Editing a nanobody against dihydroneopterin aldolase

A glutamate on a short helix, flanked by leucines and lying near a proline-rich loop, marks this site on 7,8-dihydroneopterin aldolase, a folate-pathway enzyme from the Terrabacteria group. The binder is a 116-residue nanobody. All structures and binding outcomes here come from computation, not measurement.

Target sequence: MDCIHLTGIRGYGYTGFLPEEQALGQWFEVDVKLWLDLSKPAKTDNIEDTIDYRQIISLVQKLLKTSKFALVERLAGAIADGILEDSDGISQVQVILSKTAAPIPDFSGKISIELTRSKLQ

Starting nanobody: EVQLQASGGGLVQAGGSLRLSCAASRSLSTLSIMGWYRQAPGKQRELVASIWSRGETGYPDSVKGRFAISRDNAENTVYLQMNSLKPEDTAVYYCNTYDEYLKRFWGQGTQVTVSS

Computed backbone of the complex, before any changes:
Amino acid sequence: MDCIHLTGIRGYGYTGFLPEEQALGQWFEVDVKLWLDLSKPAKTDNIEDTIDYRQIISLVQKLLKTSKFALVERLAGAIADGILEDSDGISQVQVILSKTAAPIPDFSGKISIELTRSKLQ
Amino acid sequence: EVQLQASGGGLVQAGGSLRLSCAASRSLSTLSIMGWYRQAPGKQRELVASIWSRGETGYPDSVKGRFAISRDNAENTVYLQMNSLKPEDTAVYYCNTYDEYLKRFWGQGTQVTVSS
């Protein structure tokens, strides 16, 4: 049940339903939780015993910047699938993808999609 | 239903400024996005400015730094300040919005002509 949290990953992207979103873009924020076994690096103090979360951050940033979907759910799914495909040690990923400036009248909050994916057994 | 009335177009010399206004028939707080598009003869209508419900603004590169969109909720009006105008900015300008159901509404066009 060990977990790595990568929070506050920002990317300027063009995923969105409205033409203005697709043309002008907006900032997205992503938090991920990565479930994996950390027992070995917790004992060995050896960087080779853990995952390279810098590569995961870069993958998320690339998907935010380059993807052009209509739905944030589809983008969150692509991020989750990309992380699981890119690492053998991760058994489960949770992605929280947020629109921080959604164009909804009388609403000052965030819209977040939370999605959890596991590797096939 | 949202009615939009655009005004403020006219003839101006290159390097000059104009301010367009778009008055809405209901409170701006109930609208998701307000924006301005333009259409030159023989060209497709293009987005030139957008202001979102929280005040975030966006512009394409062709006008960034020269155009500024703003709104006045008390007057139910959105403005487009156009500075450093070029002959290429000559077009009919339209304002638009979406209601809370994402239905889109357009104003009447206002002609902007920039002479050299």

Numbering runs sequentially along each chain, not by an antibody scheme. The glutamate is the target's Glu20, which hydrogen-bonds to the binder's Tyr37 and Tyr98 and forms a salt bridge with its Arg104. The binder's CDR1 and CDR2 meet the target loop around Pro103 and Pro105, while CDR3 covers the target's Phe17 and Leu18. Each round edits the baseline, the best design so far, and is compared with it.

Round 1. S29Q leaves predicted binding about the same. In CDR1, the longer glutamine only grazes the target's Pro105 and Asp106, just as serine does. The starting design remains the baseline.

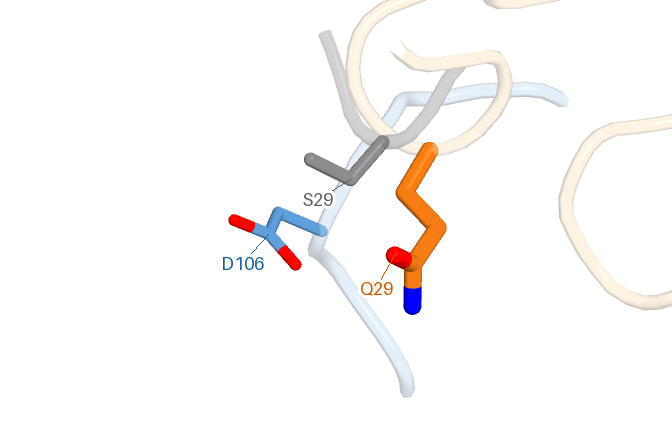
S29Q beside the target's Asp106, with the old side chain gray, the new one orange and target residues blue. Throughout, dashed lines are the polar contacts of just the one model drawn; a bond that most other predictions lack is treated as absent in the text.

Round 2. With E56F, the modelled interaction is essentially unchanged. This CDR2 position trades contact with the target's Ala101 for Leu24, a natural partner for a phenyl ring, while the binder's Arg54 loses its hydrogen bond to the target's Phe107 backbone. Gain and loss may cancel, and the edit is not kept.

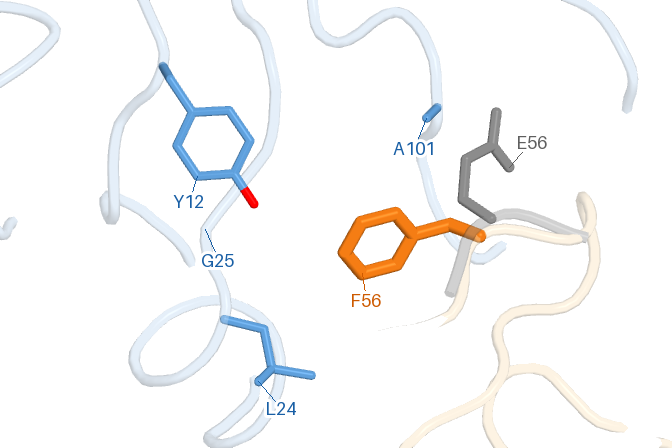
E56F with the target's Tyr12, Leu24, Gly25 and Ala101.

Round 3. I33K+Y59R+Y98K+R104V is predicted to bind far worse, and the variant cannot be placed reliably. The edits remove the binder's salt bridge to the target's Glu20 and put lysines where Ile33 and Tyr98 cover the target's Leu18. Charge probably suits that greasy surface poorly, though no edit can be blamed alone.

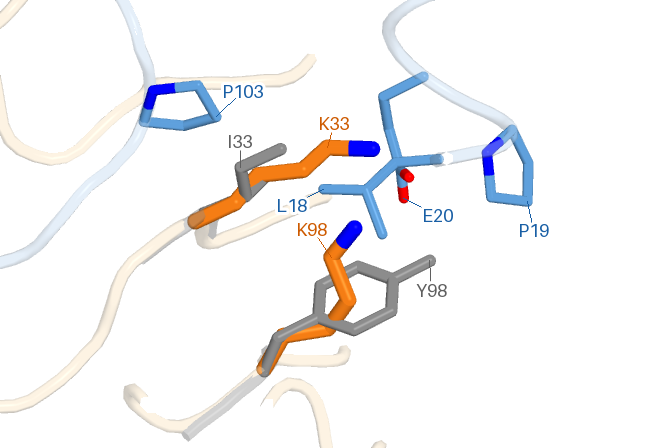
Y98K and I33K, laid onto the baseline pose, with the target's Leu18, Pro19, Glu20 and Pro103.

Round 4. S29R+L31P+S50H+Y98S makes the modelled interaction much weaker, leaving no trustworthy binding geometry. Serine is too short to replace the binder's Tyr98 against the target's Leu18 and Glu20, and proline may distort CDR1. Either could contribute.

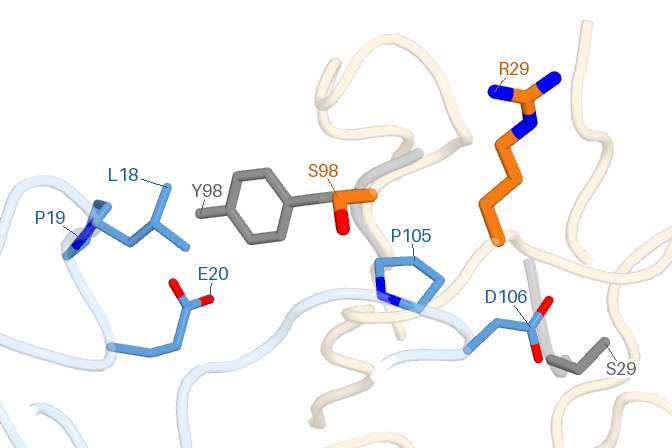
Y98S and S29R, laid onto the baseline pose, with the target's Leu18, Glu20, Pro105 and Asp106.

Round 5. W52Y+R54N+E100I+R104Q is predicted to bind worse. The binder's Gln104 cannot keep the salt bridge to the target's Glu20, and its Asn54 retains only the Thr100 bond among arginine's hydrogen bonds to the target backbone. New contacts, from the binder's Tyr52 to the target's Gly25 and from its Ile100 to Pro105, apparently do not compensate.

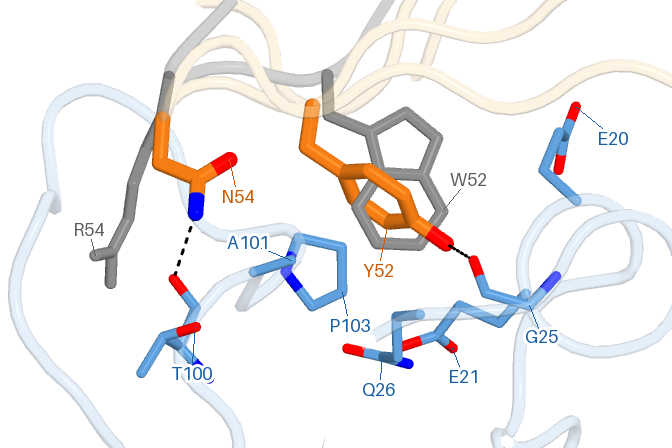
R54N and W52Y with the target's Glu21, Gly25, Thr100, Ala101 and Pro103.

Round 6. Under S29W+S32V+S50N+S53N, the modelled interaction gets weaker. The binder's Trp29 reaches the target's Asp106, its Val32 spreads across Pro103 to Pro105, and its Asn53 keeps the bond to the Ile104 backbone. However, the binder's Ile33 loses the target's Glu20 and Pro103, so added bulk may be displacing existing contacts.

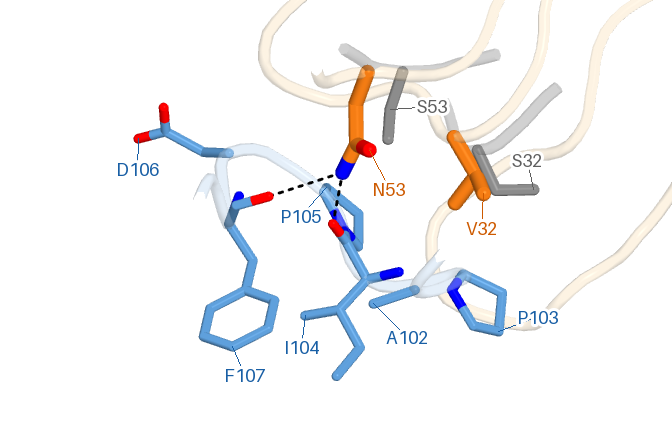
S53N and S32V with the target's Pro103, Ile104, Pro105 and Asp106.

Round 7. L31F+I33G+R54K+G58D is expected to bind much worse, and its placement is uncertain. Glycine strips away the binder side chain that touches the target's Leu18, Glu20 and Pro103, while aspartate brings charge near the target's Leu24. These effects cannot be separated from the other edits.

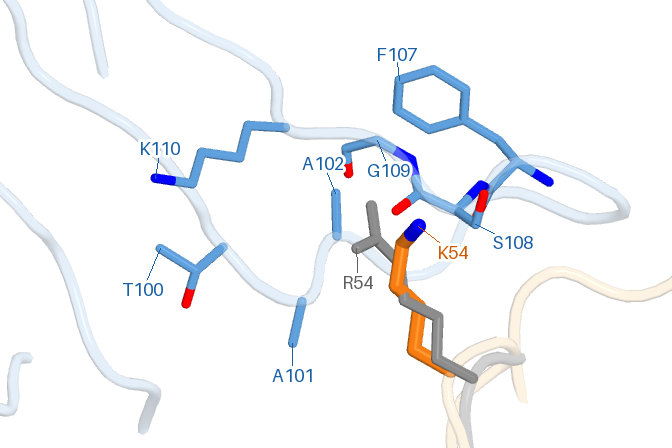
R54K, laid onto the baseline pose, with the target's Thr100, Ala101, Phe107, Ser108 and Gly109.

Round 8. E56Y makes no real difference to predicted binding. The tyrosine hydrogen-bonds to the target's Tyr12 and Gly25 backbone, but the binder's Arg54 loses the target's Ala101 and Phe107. As with phenylalanine, a ring here seems only to exchange contacts. The baseline is still the starting design.

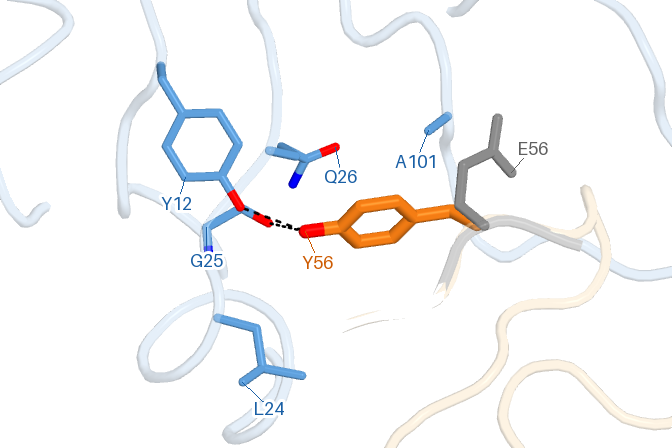
E56Y with the target's Tyr12, Gly25, Gln26 and Ala101.

Round 9. S29Q+I33V+W52Y+E56F is predicted to bind better, and all four edits enter the baseline. The binder's Gln29 forms a backbone-to-backbone hydrogen bond with the target's Asp106, and its smaller Val33 keeps contact with Glu20. Its Tyr52 lies against the target's Ala101 and Pro103, while its Phe56 covers Ala101 and takes over Gln26 from the old tryptophan. S29Q and E56F are neutral alone, so the gain may come from the smaller side chains at 33 and 52, or from the combination.

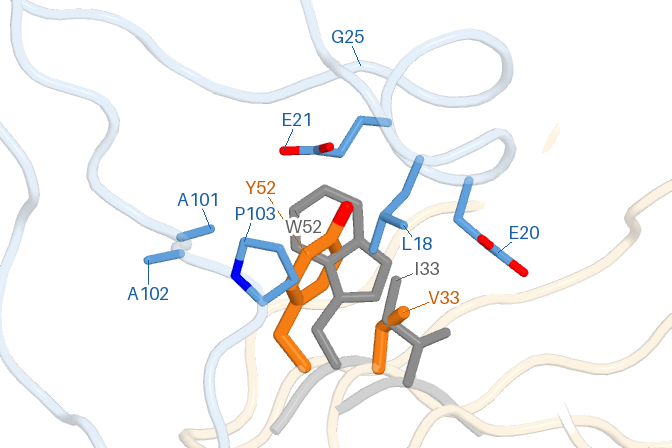
W52Y and I33V with the target's Leu18, Glu20, Glu21, Ala101 and Pro103.

Round 10. With S50W+F56L+G58I+R104L, the modelled interaction gets far weaker and no dependable complex emerges. Tryptophan replaces a small binder serine right against the target's Glu20, and leucine removes that glutamate's salt-bridge partner. Crowding a carboxylate with nonpolar groups is a plausible cause.

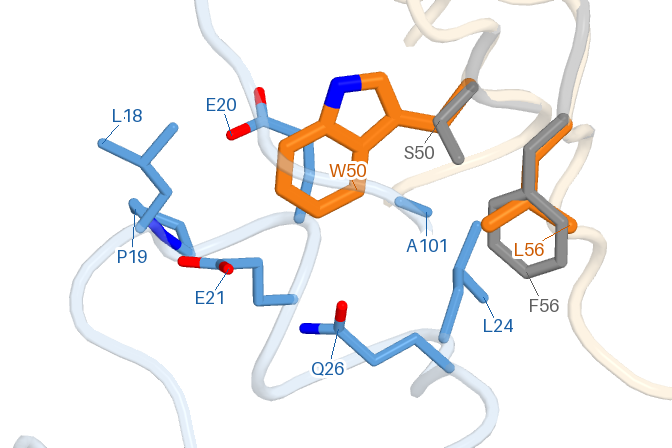
S50W and F56L, laid onto the baseline pose, with the target's Glu20, Leu24, Gln26 and Ala101.

Round 11. S32I is predicted to bind worse. Serine at this CDR1 position touches the target's Pro105, and isoleucine adds Pro103. Although a hydrophobic group would seem to suit prolines, the result suggests that a branched side chain fits poorly this close to the loop.

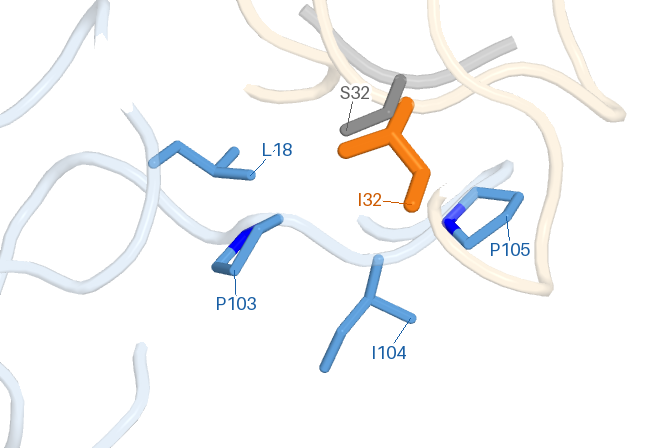
S32I with the target's Leu18, Pro103, Ile104 and Pro105.

Round 12. R54G strengthens the modelled interaction and joins the baseline. By now the binder's Arg54 merely leans on the target's Ser108, a contact that glycine mostly gives up. In return, the binder's Ser53 gains a hydrogen bond to the target's Asp106 backbone, and both Ser53 and Gln29 settle against that residue. Removing the long side chain probably lets CDR2 fit the target loop more closely.

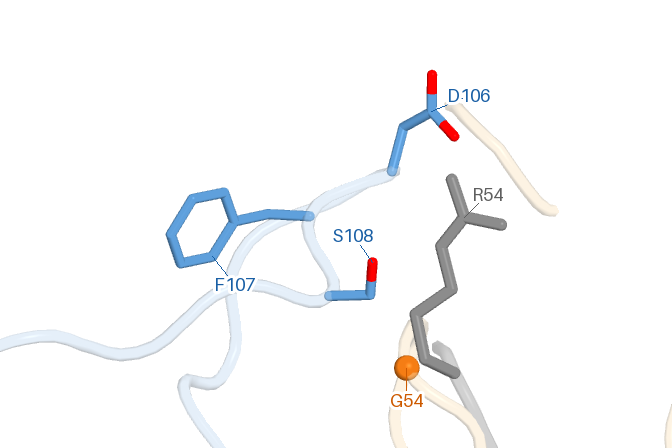
R54G with the target's Asp106, Phe107 and Ser108.

Round 13. Y52W, which restores the original residue, is predicted to bind far worse. Tryptophan keeps tyrosine's contacts with the target's Glu21, Ala101 and Pro103 and adds Glu20 and Gln26, but the binder's Ser53 loses its hold on the target's Asp106. The larger ring may prop CDR2 away from the loop, showing that a residue can touch more while the whole design fares worse.

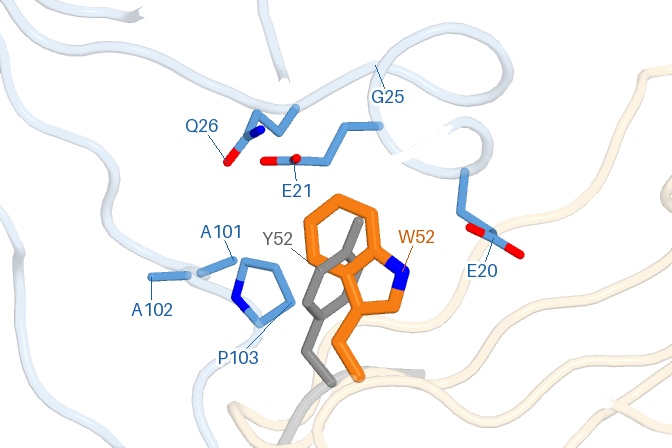
Y52W with the target's Glu20, Glu21, Gln26, Ala101 and Pro103.

Round 14. Y98H weakens the modelled interaction. In CDR3, histidine still touches the target's Leu18 and hydrogen-bonds to Glu20, but lacks tyrosine's broader contact with that glutamate. The binder's Ser32 also slips off the target's Pro103 and Ile104. The hydrogen bond alone appears insufficient.

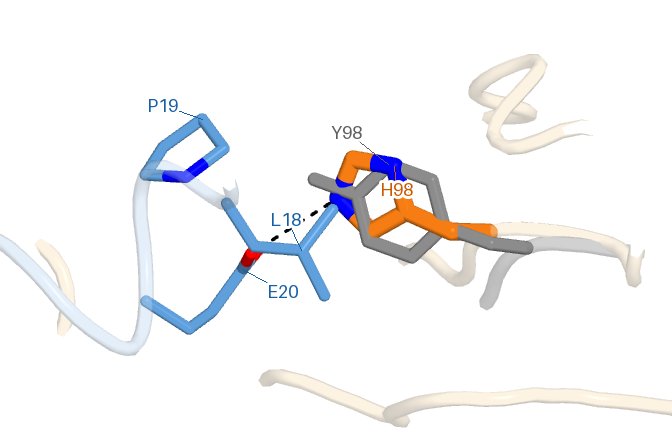
Y98H with the target's Leu18, Pro19 and Glu20.

Round 15. L31D+S32N+G58V+Y59E is expected to bind far worse, with no credible docked arrangement. Asparagine enlarges the binder's Ser32, which now nestles against the target's Pro103 to Pro105. The new acids replace residues skimming the target's Pro105 and Leu24, and may be repelled by an already acidic site.

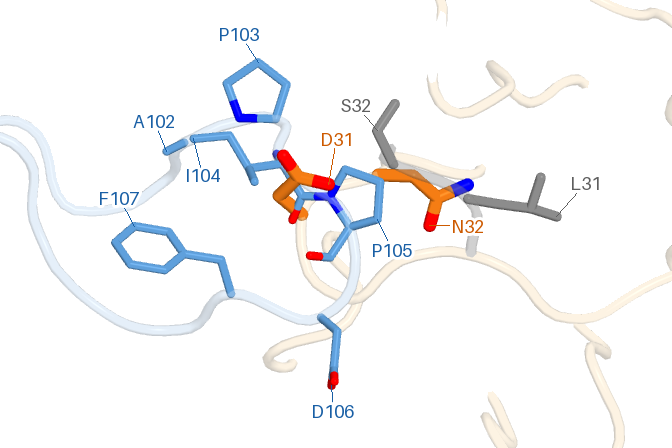
S32N and L31D, laid onto the baseline pose, with the target's Pro103, Ile104, Pro105 and Asp106.

Round 16. L31V is predicted to bind worse. Both side chains only brush the target's Pro105, so direct contact does not explain it. Elsewhere the binder's Gln29, Ser32 and Ser53 all lose contacts with the target loop, suggesting that leucine helps hold CDR1 in shape.

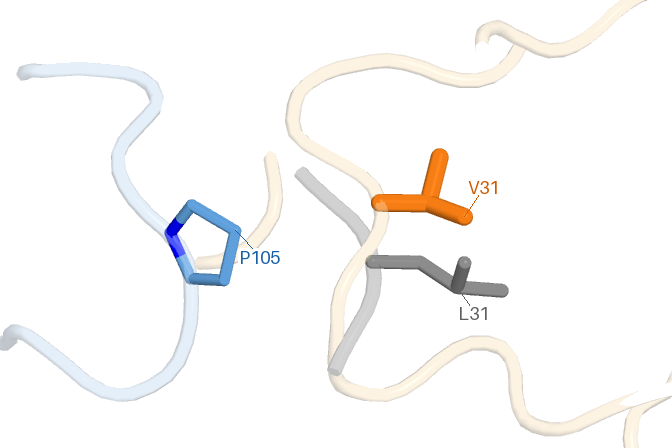
L31V with the target's Pro105.

Round 17. After S32L+S53K+Y98W+L102P, the modelled interaction is much weaker and its geometry unreliable. Larger side chains replace both binder serines against the target loop, as well as the tyrosine at the target's Glu20. Proline replaces the binder leucine covering the target's Phe17 and Leu18. Any of these could be responsible.

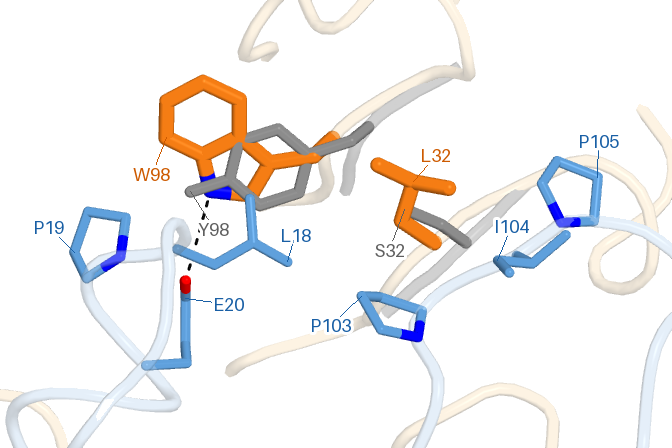
Y98W and S32L with the target's Leu18, Glu20, Pro103, Ile104 and Pro105.

Round 18. Y98L is predicted to bind worse. Leucine keeps the nonpolar contact with the target's Leu18 but loses Glu20, hydrogen bond included, and the binder's Ser32 again leaves the target's Pro103 and Ile104. Together with the histidine result, this suggests that the position needs both tyrosine's ring and its hydroxyl.

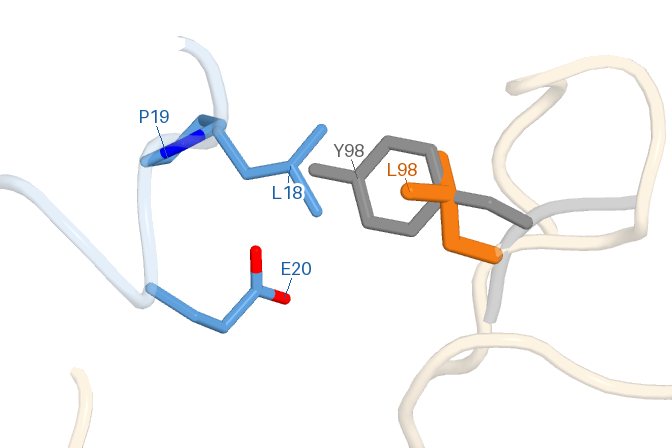
Y98L with the target's Leu18, Pro19 and Glu20.

Round 19. T30I+S50V+Y52F+F56V leaves the modelled interaction far weaker. The binder's Phe52 keeps tyrosine's contacts and its Val50 adds the target's Leu24, but its Val56 no longer reaches Gln26. The binder's Val33 also shifts off the target's Glu20, and its Ser53 loses the bond to Asp106. The lost contacts may matter, but no edit is isolated.

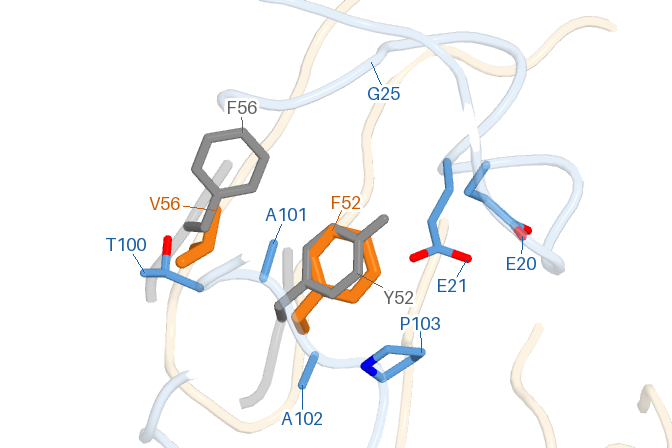
Y52F and F56V with the target's Glu20, Glu21, Ala101 and Pro103.

The best design is the round 12 baseline, carrying S29Q+I33V+W52Y+R54G+E56F. It is predicted to bind far better than the start, with moderate confidence in the modelled interface.

Final nanobody: EVQLQASGGGLVQAGGSLRLSCAASRSLQTLSVMGWYRQAPGKQRELVASIYSGGFTGYPDSVKGRFAISRDNAENTVYLQMNSLKPEDTAVYYCNTYDEYLKRFWGQGTQVTVSS

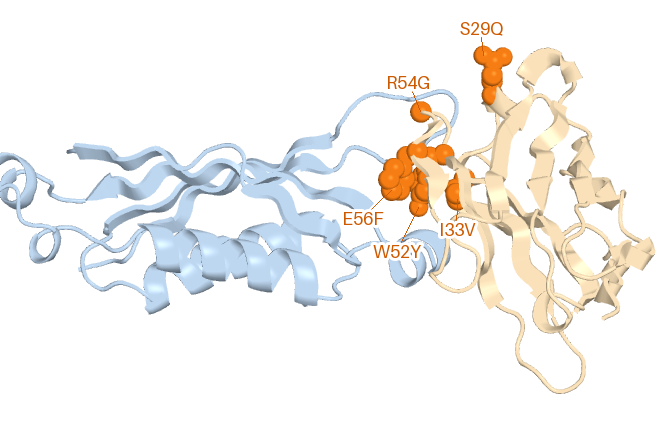
The whole final complex, with the target pale blue, the binder pale orange and side chains that differ from the start as orange spheres.

The predictions favor a binder that surrounds the target's Glu20 with polar partners: hydrogen bonds from Tyr37, Asn96 and Tyr98, and a salt bridge from Arg104. Tyrosine outperforms histidine and leucine at 98, while Arg104 is only ever replaced alongside other edits. Nearby, the binder's Leu102 covers the target's Phe17 and Leu18, and its Leu47 and Pro60 cover Leu24.

Against the target loop from Ala101 to Asp106, the predictions favor a close fit, with small binder residues at 32, 53 and 54 (serine, serine and glycine), tyrosine rather than tryptophan at 52, and Leu31 retained. Gln29, Val33 and Phe56 belong to the best combination without proven individual benefit. They disfavor extra bulk at 32 and 52 and, less certainly, new charges against the target's leucines and prolines or the loss of polar partners for its Glu20.